Substitutions in an antibody Fv against a Methylobacterium glycoside hydrolase

A surface that mixes positive and negative charges with exposed backbone and a few aliphatic side chains poses a chemical problem: a binder must displace water while satisfying the polar groups it buries. Here that surface belonged to a glycoside hydrolase family protein from an unclassified Methylobacterium. Nothing was measured, and all structures and outcomes were computed predictions.

Target sequence: MLVKALGEFAGASVEKCITREILDPTYVAFLDLAYNIGSGAFCRSTVVRKFNAGDRRGACDALLLFNKAGGKVIPGLTARRERERALCLKGI

Starting Fv: VH: EVQLVESGGGLVQPGGSLRLSCAASGFTLGKYYMHWVRQAPGKGLEWVAATYSDEGFTTYADSVKGRFTISADTSKNTAYLQMNSLRAEDTAVYYCAREKNKKYDDFAYWGQGTLVTVSS VL: DIQMTQSPSSLSASVGDRVTITCRASQSINSFLAWYQQKPGKAPKLLIYSASKLQSGVPSRFSGSRSGTDFTLTISSLQPEDFATYYCQQSKYWFTFGQGTKVEIK

Backbone model:
């Protein structure tokens, strides 16, 4: 219930700020990031900026920037971002 | 009902200028990508330019970059193509088109086109 | 820069025939591929988007498929109203159209 409700909320916000056609693998990767960092931060991110400008690969690469908590690189976040990038690249 | 109506085509000398208009109805123009696509007589289709005016975004085909400017006036729900330094190879029917929806980029809505002839 | 190569450039077929038109992308474009129909003196009409999805109002005799960088538009049973030129279009790297395939009815 909570995960579905948060996924639905993040999904609506992701679609609001993405202006180019997006395939499911890339969309799921973006949804995962937006769920993690919040829809507002996602929509203002380098990820969205590059995607909307037509740089889909650059957008996927920019996912790797979101690997910190409290100003420190967190290995678990890095690993998650790398998996998201791999998924993202399947939809470009 | 989505409708797009182009105007402003005509005969112009090489090096001259024209401004094309695309009057839109049935939707808010700035919330969708708007495009210009041209077709030289007896030839295929060529994408020319796009704008997403709510975000001030524009992009152009290499063949027109630096000479053409796409813009929009949301108060008139109208897109424009300012064409400068026109060449004979710019002779074409110019179509205004809109993307299918926010999920799909493909051109689902088209005007009937306006003819631009660049001739000495 | 991406090129879209259509074949054949023209064909003639009889009503009821199965017609196949192909389009090859010069590099991977995933499923960012659309098909358009254009009749003389008219604007293009979207038939297929996302390589295989049928646009609303388009007859089900039209279908699209993908194999790698090769894309196919199929008309399962050609009708007299299908006389037209058909264009593919990639949308991964903004937009590029194929050169067109003219379909004539015998």
């Amino acid at each position: 219930m909570l995960v579905k409700a948060l996924g639905e909320f993040a999904g609506a916000s992701v679609e609001k700020c993405i202006t180019r056609e997006i395939l499911d693998p890339t969309y799921v990767a973006f949804l995962d990031l937006a769920y993690n960092i919040g829809s507002g931060a996602f929509c203002r991110s380098t990820v969205v900026r590059k995607f909307n400008a037509g740089d889909r690969r650059g957008a996927c690469d920019a996912l790797l920037l979101f690997n910190k908590a409290g100003g420190k690189v967190i290995p678990g976040l890095t690993a998650r971002r790398e998996r998201e990038r791999a998924l993202c690249l399947k939809g470009i | 009902e989505v409708q797009l109506v182009e105007s402003g085509g005509g005969l112009v000398q090489p090096g001259g200028s024209l401004r094309l208009s695309c009057a839109a109805s049935g939707f808010t123009l700035g919330k969708y990508y708007m495009h210009w696509v041209r077709q030289a007589p007896g030839k295929g289709l060529e994408w020319v330019a796009a704008t997403y005016s709510d975000e001030g975004f524009t992009t152009y085909a290499d063949s027109v970059k630096g000479r053409f400017t796409i813009s929009a006036d949301t108060s008139k729900n109208t897109a424009y193509l300012q064409m400068n330094s026109l060449r004979a190879e710019d002779t074409a029917v110019y179509y205004c088109a809109r993307e299918k929806n926010k999920k799909y980029d493909d051109f689902a809505y088209w005007g009937q086109g306006t003819l631009v002839t660049v001739s000495s | 820069d991406i090129q879209m190569t259509q074949s054949p450039s023209s064909l003639s077929a009889s009503v009821g025939d199965r017609v196949t038109i192909t389009c090859r992308a010069s590099q991977s474009i995933n499923s960012f591929l659309a098909w358009y129909q254009q009749k003389p003196g008219k604007a293009p009409k979207l038939l297929i988007y996302s390589a295989s999805k049928l646009q609303s109002g388009v007859p089900s005799r039209f279908s699209g498929s993908r194999s790698g960088t090769d894309f196919t538009l199929t008309i399962s049973s050609l009708q007299p109203e299908d006389f037209a030129t058909y264009y593919c279009q990639q949308s991964k790297y903004w937009f590029t159209f194929g050169q067109g395939t003219k379909v004539e009815i015998k």

Numbering is sequential along each chain. Each step was compared with the parent sequence, meaning the best design up to that point.

Step 1. Introduced into the starting Fv, light-chain p.Phe95Ser was a predicted setback for binding. This CDR-L3 phenylalanine had only grazed target Arg20, yet the variant could not be placed reliably. The ring may have supported its own loop.

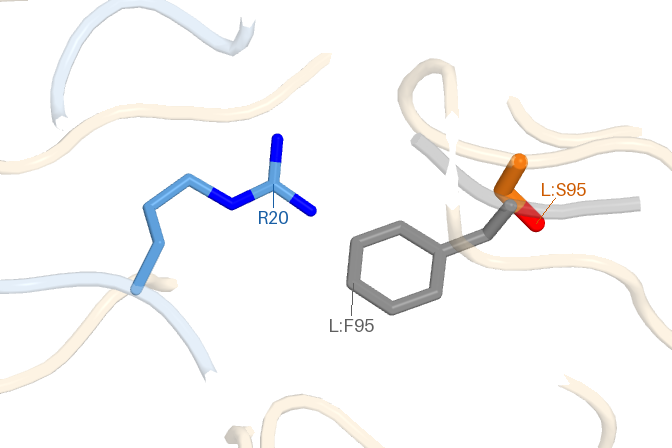
Light-chain p.Phe95Ser, with the old side chain in gray, the new one in orange and target Arg20 in blue. These views use one predicted model apiece and draw its polar contacts as dashes; some don't hold up in repeat predictions, and the text doesn't count them.

Step 2. For light-chain p.Ser31Phe, the computed verdict was an impaired binder. The CDR-L1 serine had brushed target Leu23. A bulky ring might not have fitted there, but no dependable complex emerged to show this.

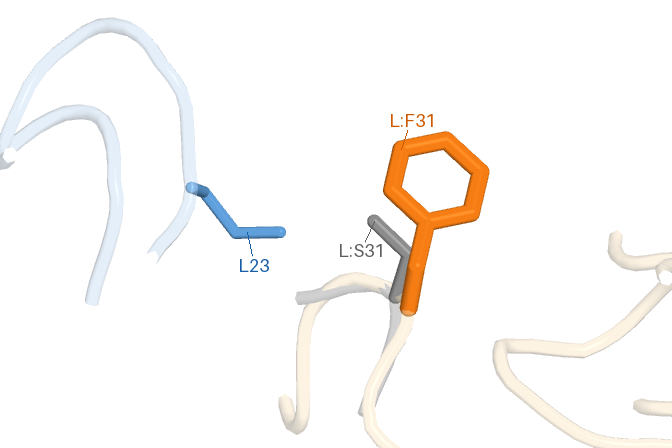
Light-chain p.Ser31Phe beside target Leu23.

Step 3. Heavy-chain p.Tyr52Asn with light-chain p.Asn30His appeared highly detrimental to predicted binding. The CDR-H2 tyrosine had rested against target Thr19, while the CDR-L1 asparagine had touched target Leu23 and hydrogen-bonded to the backbone of target Lys90 and Ile92. The variant's placement was uncertain, and neither substitution could be blamed alone.

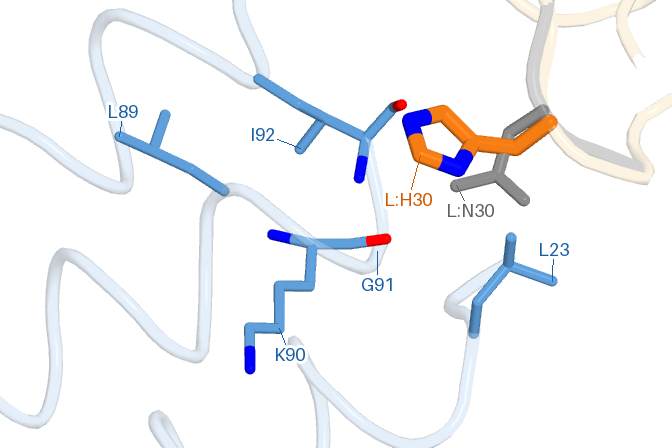
Light-chain p.Asn30His, overlaid on the parent pose, near target Leu23, Lys90 and Ile92.

Step 4. Heavy-chain p.Phe57Val gave a binder predicted to be looser than the parent sequence. The CDR-H2 ring had lain against target Ala53, and the valine variant yielded no trustworthy arrangement to explain the loss. The starting Fv remained the parent.

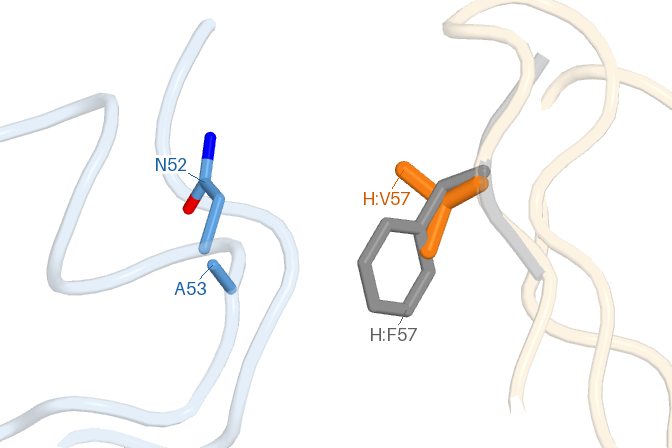
Heavy-chain p.Phe57Val beside target Asn52 and Ala53.

Step 5. Introduced together, light-chain p.Lys92Asn and p.Trp94His were a large improvement for predicted binding, and both were carried forward. In CDR-L3, position 92 kept its backbone hydrogen bond to target Arg56 but left target Ile92. Position 94 traded packing against target Arg20 for a faint contact with target Gly54. Light-chain Tyr93 settled against target Asp55, and heavy-chain Asp105 gained a backbone hydrogen bond to target Glu21, although bonds from light-chain Asn30 to target Ile92 and light-chain Ser91 to target Arg20 disappeared. The smaller pair may have let the loop reseat.

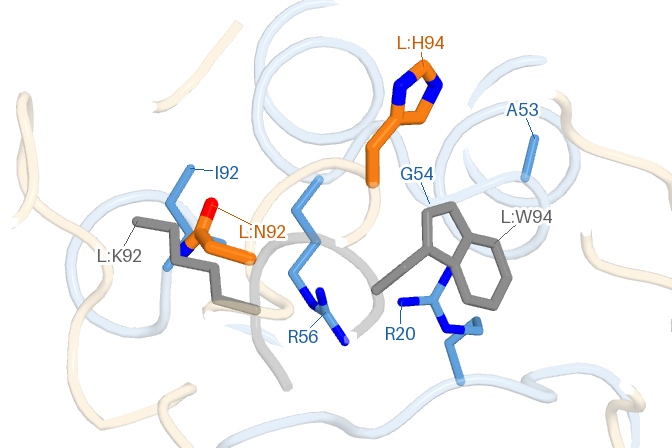
Light-chain p.Lys92Asn and p.Trp94His with target Arg20, Gly54, Arg56 and Ile92.

Step 6. For light-chain p.Phe95Tyr, the modelled verdict was an impaired binder. Packing against target Arg20 gave way to a hydrogen bond with it. Together with the serine result, this suggested that the position suited a nonpolar ring.

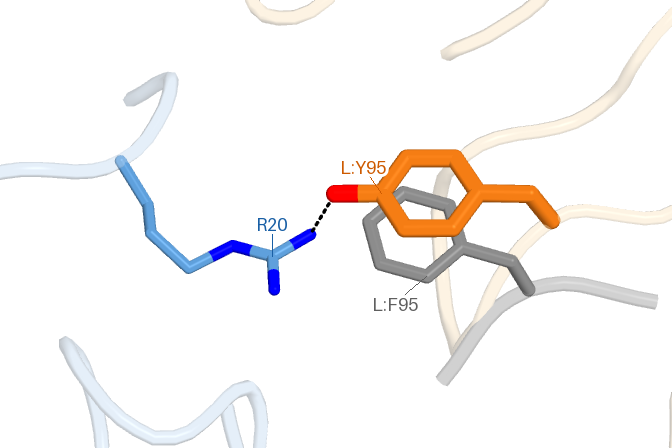
Light-chain p.Phe95Tyr beside target Arg20.

Step 7. Heavy-chain p.Tyr104Arg appeared detrimental to predicted binding. Despite its complementary charge, this CDR-H3 arginine only skimmed target Glu21, as the tyrosine had. Heavy-chain Lys103 gained hydrogen bonds to the backbone of target Glu15 and Glu21, but heavy-chain Asp105 lost its packing and hydrogen bonds with Glu21, apparently a poor exchange.

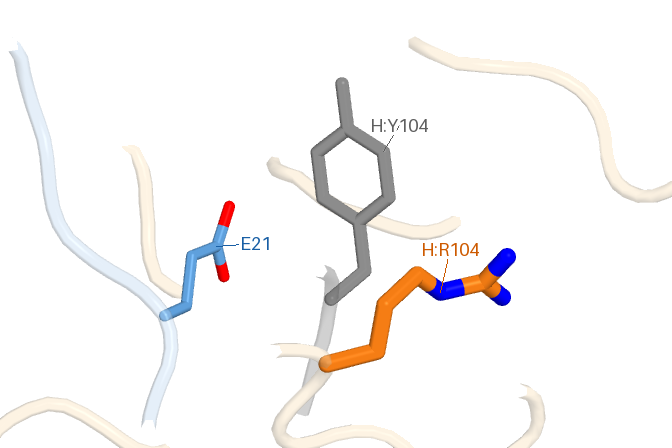
Heavy-chain p.Tyr104Arg beside target Glu21.

Step 8. Light-chain p.Tyr93Gln gave a binder predicted to be tighter than the parent sequence, and it was retained. Tyrosine had simply leaned on target Asp55. Glutamine kept that contact and hydrogen-bonded to Asp55 and to the backbone of target Arg56 and Arg57. Light-chain His94 also bonded backbone to backbone with target Gly54, and light-chain Ser91 regained its bond to target Arg20. An amide both donates and accepts hydrogen bonds, which probably suited this polar stretch.

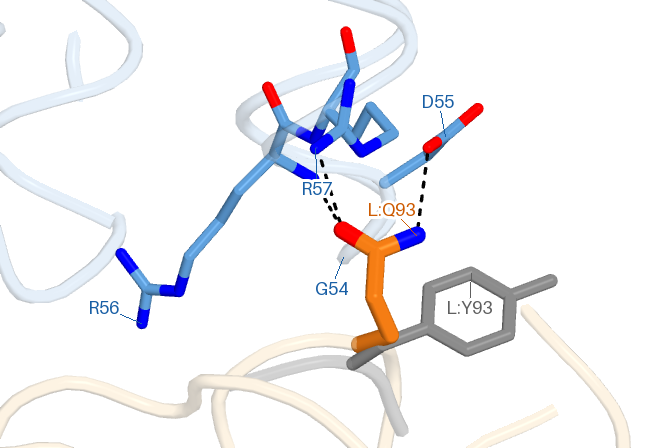
Light-chain p.Tyr93Gln with target Gly54, Asp55, Arg56 and Arg57.

Step 9. Introduced together, heavy-chain p.Asp106Asn and light-chain p.Phe95Tyr were a large setback for predicted binding. Asparagine removed a negative charge close to target Glu21, tyrosine again swapped packing for a hydrogen bond to target Arg20, and light-chain Ser91 lost its bond to that arginine. The tyrosine had already fared poorly alone, so the value of relieving the repulsion stayed unknown.

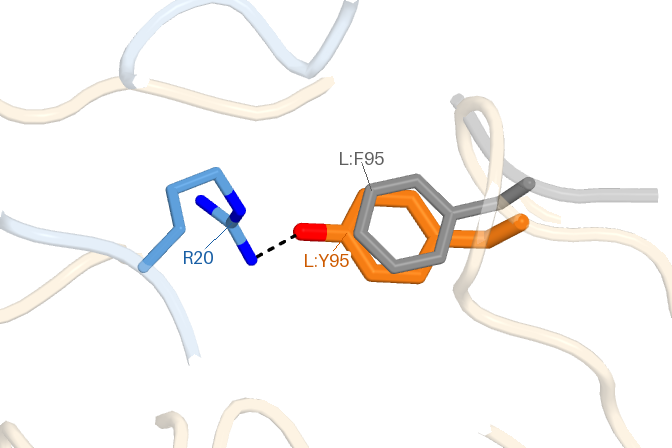
Light-chain p.Phe95Tyr near target Arg20.

Step 10. For light-chain p.Asn92Ser with p.Gln93Asn, the computed verdict was a roughly equivalent binder, and the parent stayed. Serine preserved the backbone bond to target Arg56, and the shorter amide reproduced glutamine's contacts. Light-chain Asn30 gained a backbone bond to target Ile92 as light-chain Ser91 lost its bond to target Arg20, changes that perhaps cancelled.

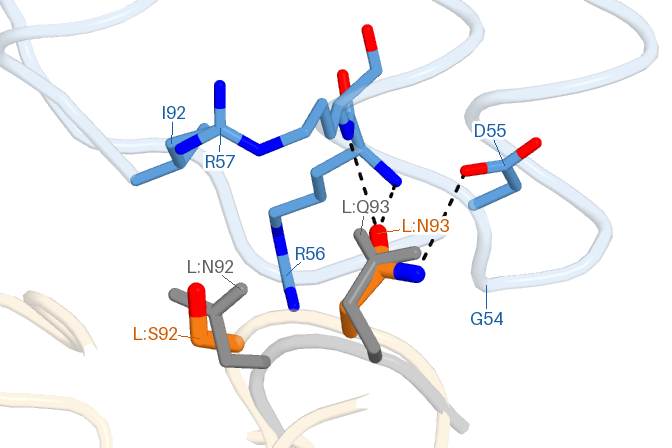
Light-chain p.Asn92Ser and p.Gln93Asn with target Asp55, Arg56, Arg57 and Ile92.

Step 11. Light-chain p.Phe32Tyr appeared strongly detrimental to predicted binding. The CDR-L1 phenylalanine had nestled among target Glu21, Leu23, Arg56 and Ile92. Tyrosine added hydrogen bonds to Arg56 and the Glu21 backbone but lost Ile92, while light-chain Gln93 lost its bonds to the target backbone. Accommodating the hydroxyl seemingly disturbed more than it contributed.

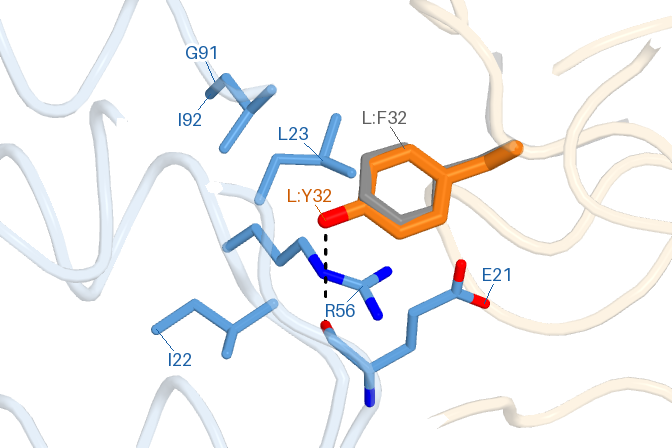
Light-chain p.Phe32Tyr among target Glu21, Leu23, Arg56 and Ile92.

Step 12. Light-chain p.Asn92His gave a binder predicted to be far looser than the parent sequence. The ring added packing against target Arg56, but hydrogen bonds vanished between heavy-chain Tyr33 and target Thr19, light-chain Asn30 and target Lys90, and light-chain Gln93 and target Asp55. The extra bulk may have shifted the whole interface.

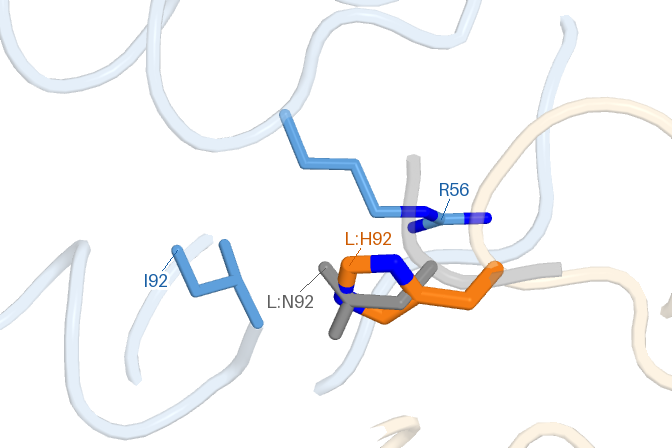
Light-chain p.Asn92His beside target Arg56 and Ile92.

Step 13. Introduced together, heavy-chain p.Tyr52Thr and p.Asp105Arg were a severe setback for predicted binding, leaving the variant without a reliable placement. The tyrosine had contacted target Thr19, and the aspartate had formed salt bridges with target Arg20 and Arg56. Charge reversal plausibly turned attraction into repulsion, although its effect was not isolated.

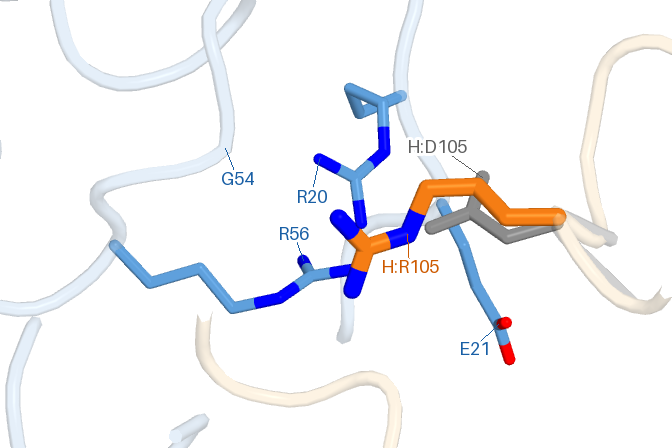
Heavy-chain p.Asp105Arg, overlaid on the parent pose, near target Arg20, Glu21 and Arg56.

Step 14. For heavy-chain p.Phe57Val, the modelled verdict was an improved binder, which became the parent sequence. Valine kept the contact that phenylalanine by then made with target Asn52, while heavy-chain Thr59 came against target Ala53 and hydrogen-bonded to its backbone. The same substitution had fared poorly in step 4, so the smaller side chain perhaps allowed a closer approach only after CDR-L3 had changed.

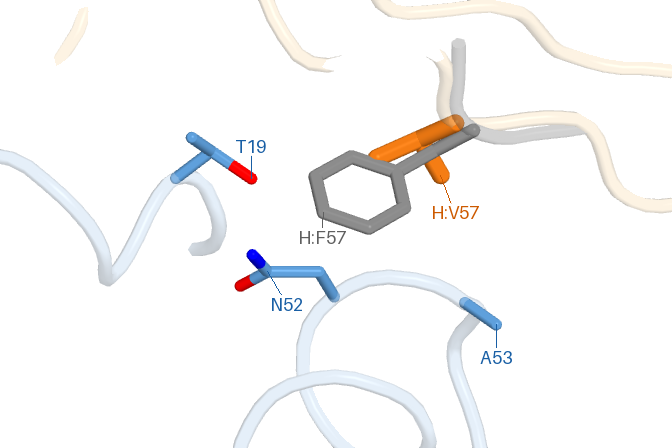
Heavy-chain p.Phe57Val with target Thr19, Asn52 and Ala53.

Step 15. Light-chain p.Asn92Leu appeared highly detrimental to predicted binding. Leucine reached target Ile92, but heavy-chain Thr59 and light-chain His94 lost their bonds to the backbone of target Ala53, and His94 lost its packing against target Gly54. As with histidine, a local gain seemed to cost contacts elsewhere.

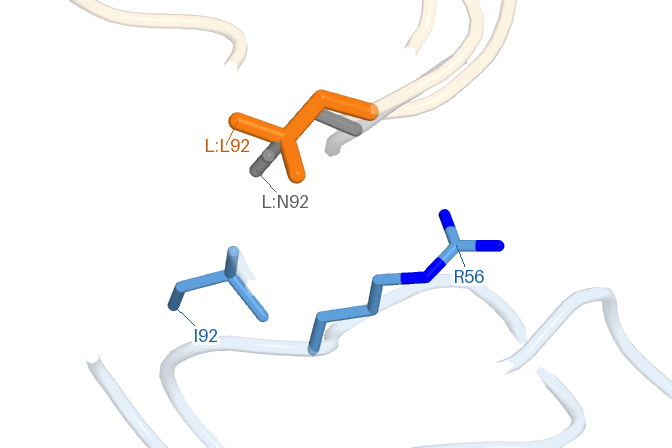
Light-chain p.Asn92Leu beside target Arg56 and Ile92.

Step 16. Light-chain p.Phe32Asn gave a binder predicted to be much looser than the parent sequence, with no dependable pose. The ring had spanned target Glu21, Leu23 and Arg56, a surface that a small polar amide probably could not cover.

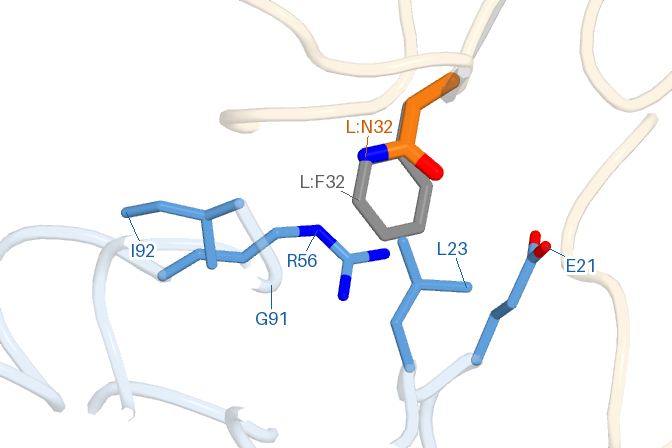
Light-chain p.Phe32Asn, overlaid on the parent pose, among target Glu21, Leu23 and Arg56.

Step 17. Introduced into the parent sequence, light-chain p.Gln93Asp was a predicted setback for binding. The hydrogen bonds to target Asp55, Arg56 and Arg57 gave way to a glancing contact with target Gly54. Heavy-chain Thr59 lost its packing against target Ala53, though light-chain Ser50 gained a bond to target Glu21. Aspartate lacks the amide's donor and was probably repelled by target Asp55.

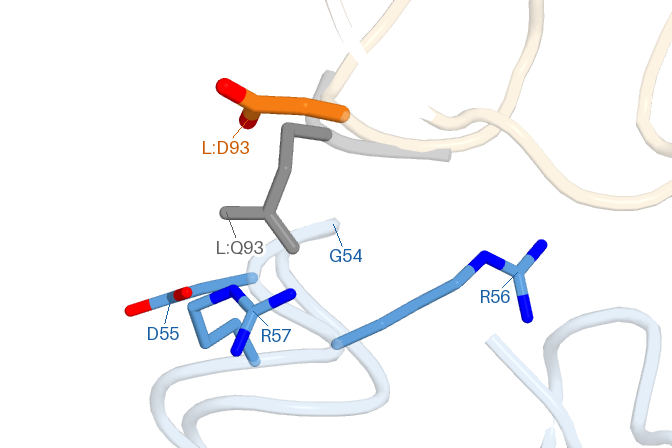
Light-chain p.Gln93Asp with target Gly54, Asp55, Arg56 and Arg57.

The best design overall came from step 14 and was predicted to bind far better than the start. It carried heavy-chain p.Phe57Val and light-chain p.Lys92Asn, p.Tyr93Gln and p.Trp94His.

Final Fv: VH: EVQLVESGGGLVQPGGSLRLSCAASGFTLGKYYMHWVRQAPGKGLEWVAATYSDEGVTTYADSVKGRFTISADTSKNTAYLQMNSLRAEDTAVYYCAREKNKKYDDFAYWGQGTLVTVSS VL: DIQMTQSPSSLSASVGDRVTITCRASQSINSFLAWYQQKPGKAPKLLIYSASKLQSGVPSRFSGSRSGTDFTLTISSLQPEDFATYYCQQSNQHFTFGQGTKVEIK

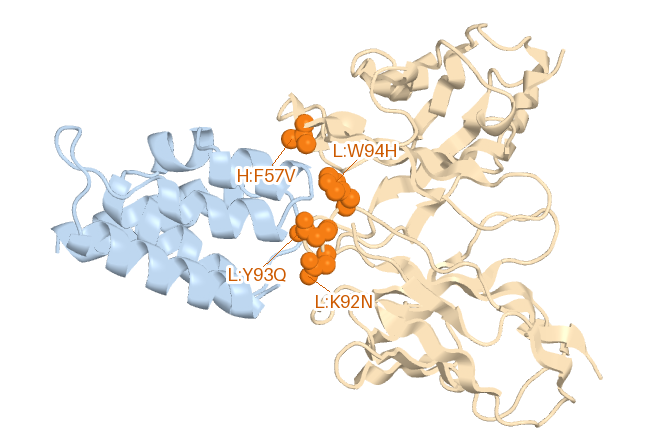
The final complex, with the target in pale blue, the binder in pale orange and side chains that differ from the start as orange spheres.

The predictions favored an interface built around an acidic heavy-chain Asp105 bridging target Arg20 and Arg56, with heavy-chain Tyr33 and Tyr52 against target Thr19. In the light chain, they favored phenylalanine at 32 and 95, a small polar residue at 92 alongside histidine at 94, and a neutral amide at 93 facing target Asp55 and the adjoining backbone. Valine at heavy-chain 57 was favored only with the revised CDR-L3. They disfavored tyrosine or small polar residues at light-chain 32 and 95, phenylalanine at 31, histidine or leucine at 92 and aspartate at 93, as well as the variants with arginine at heavy-chain 104 or 105. A new local contact often failed to improve predicted binding when it came at the cost of hydrogen bonds to the target's backbone.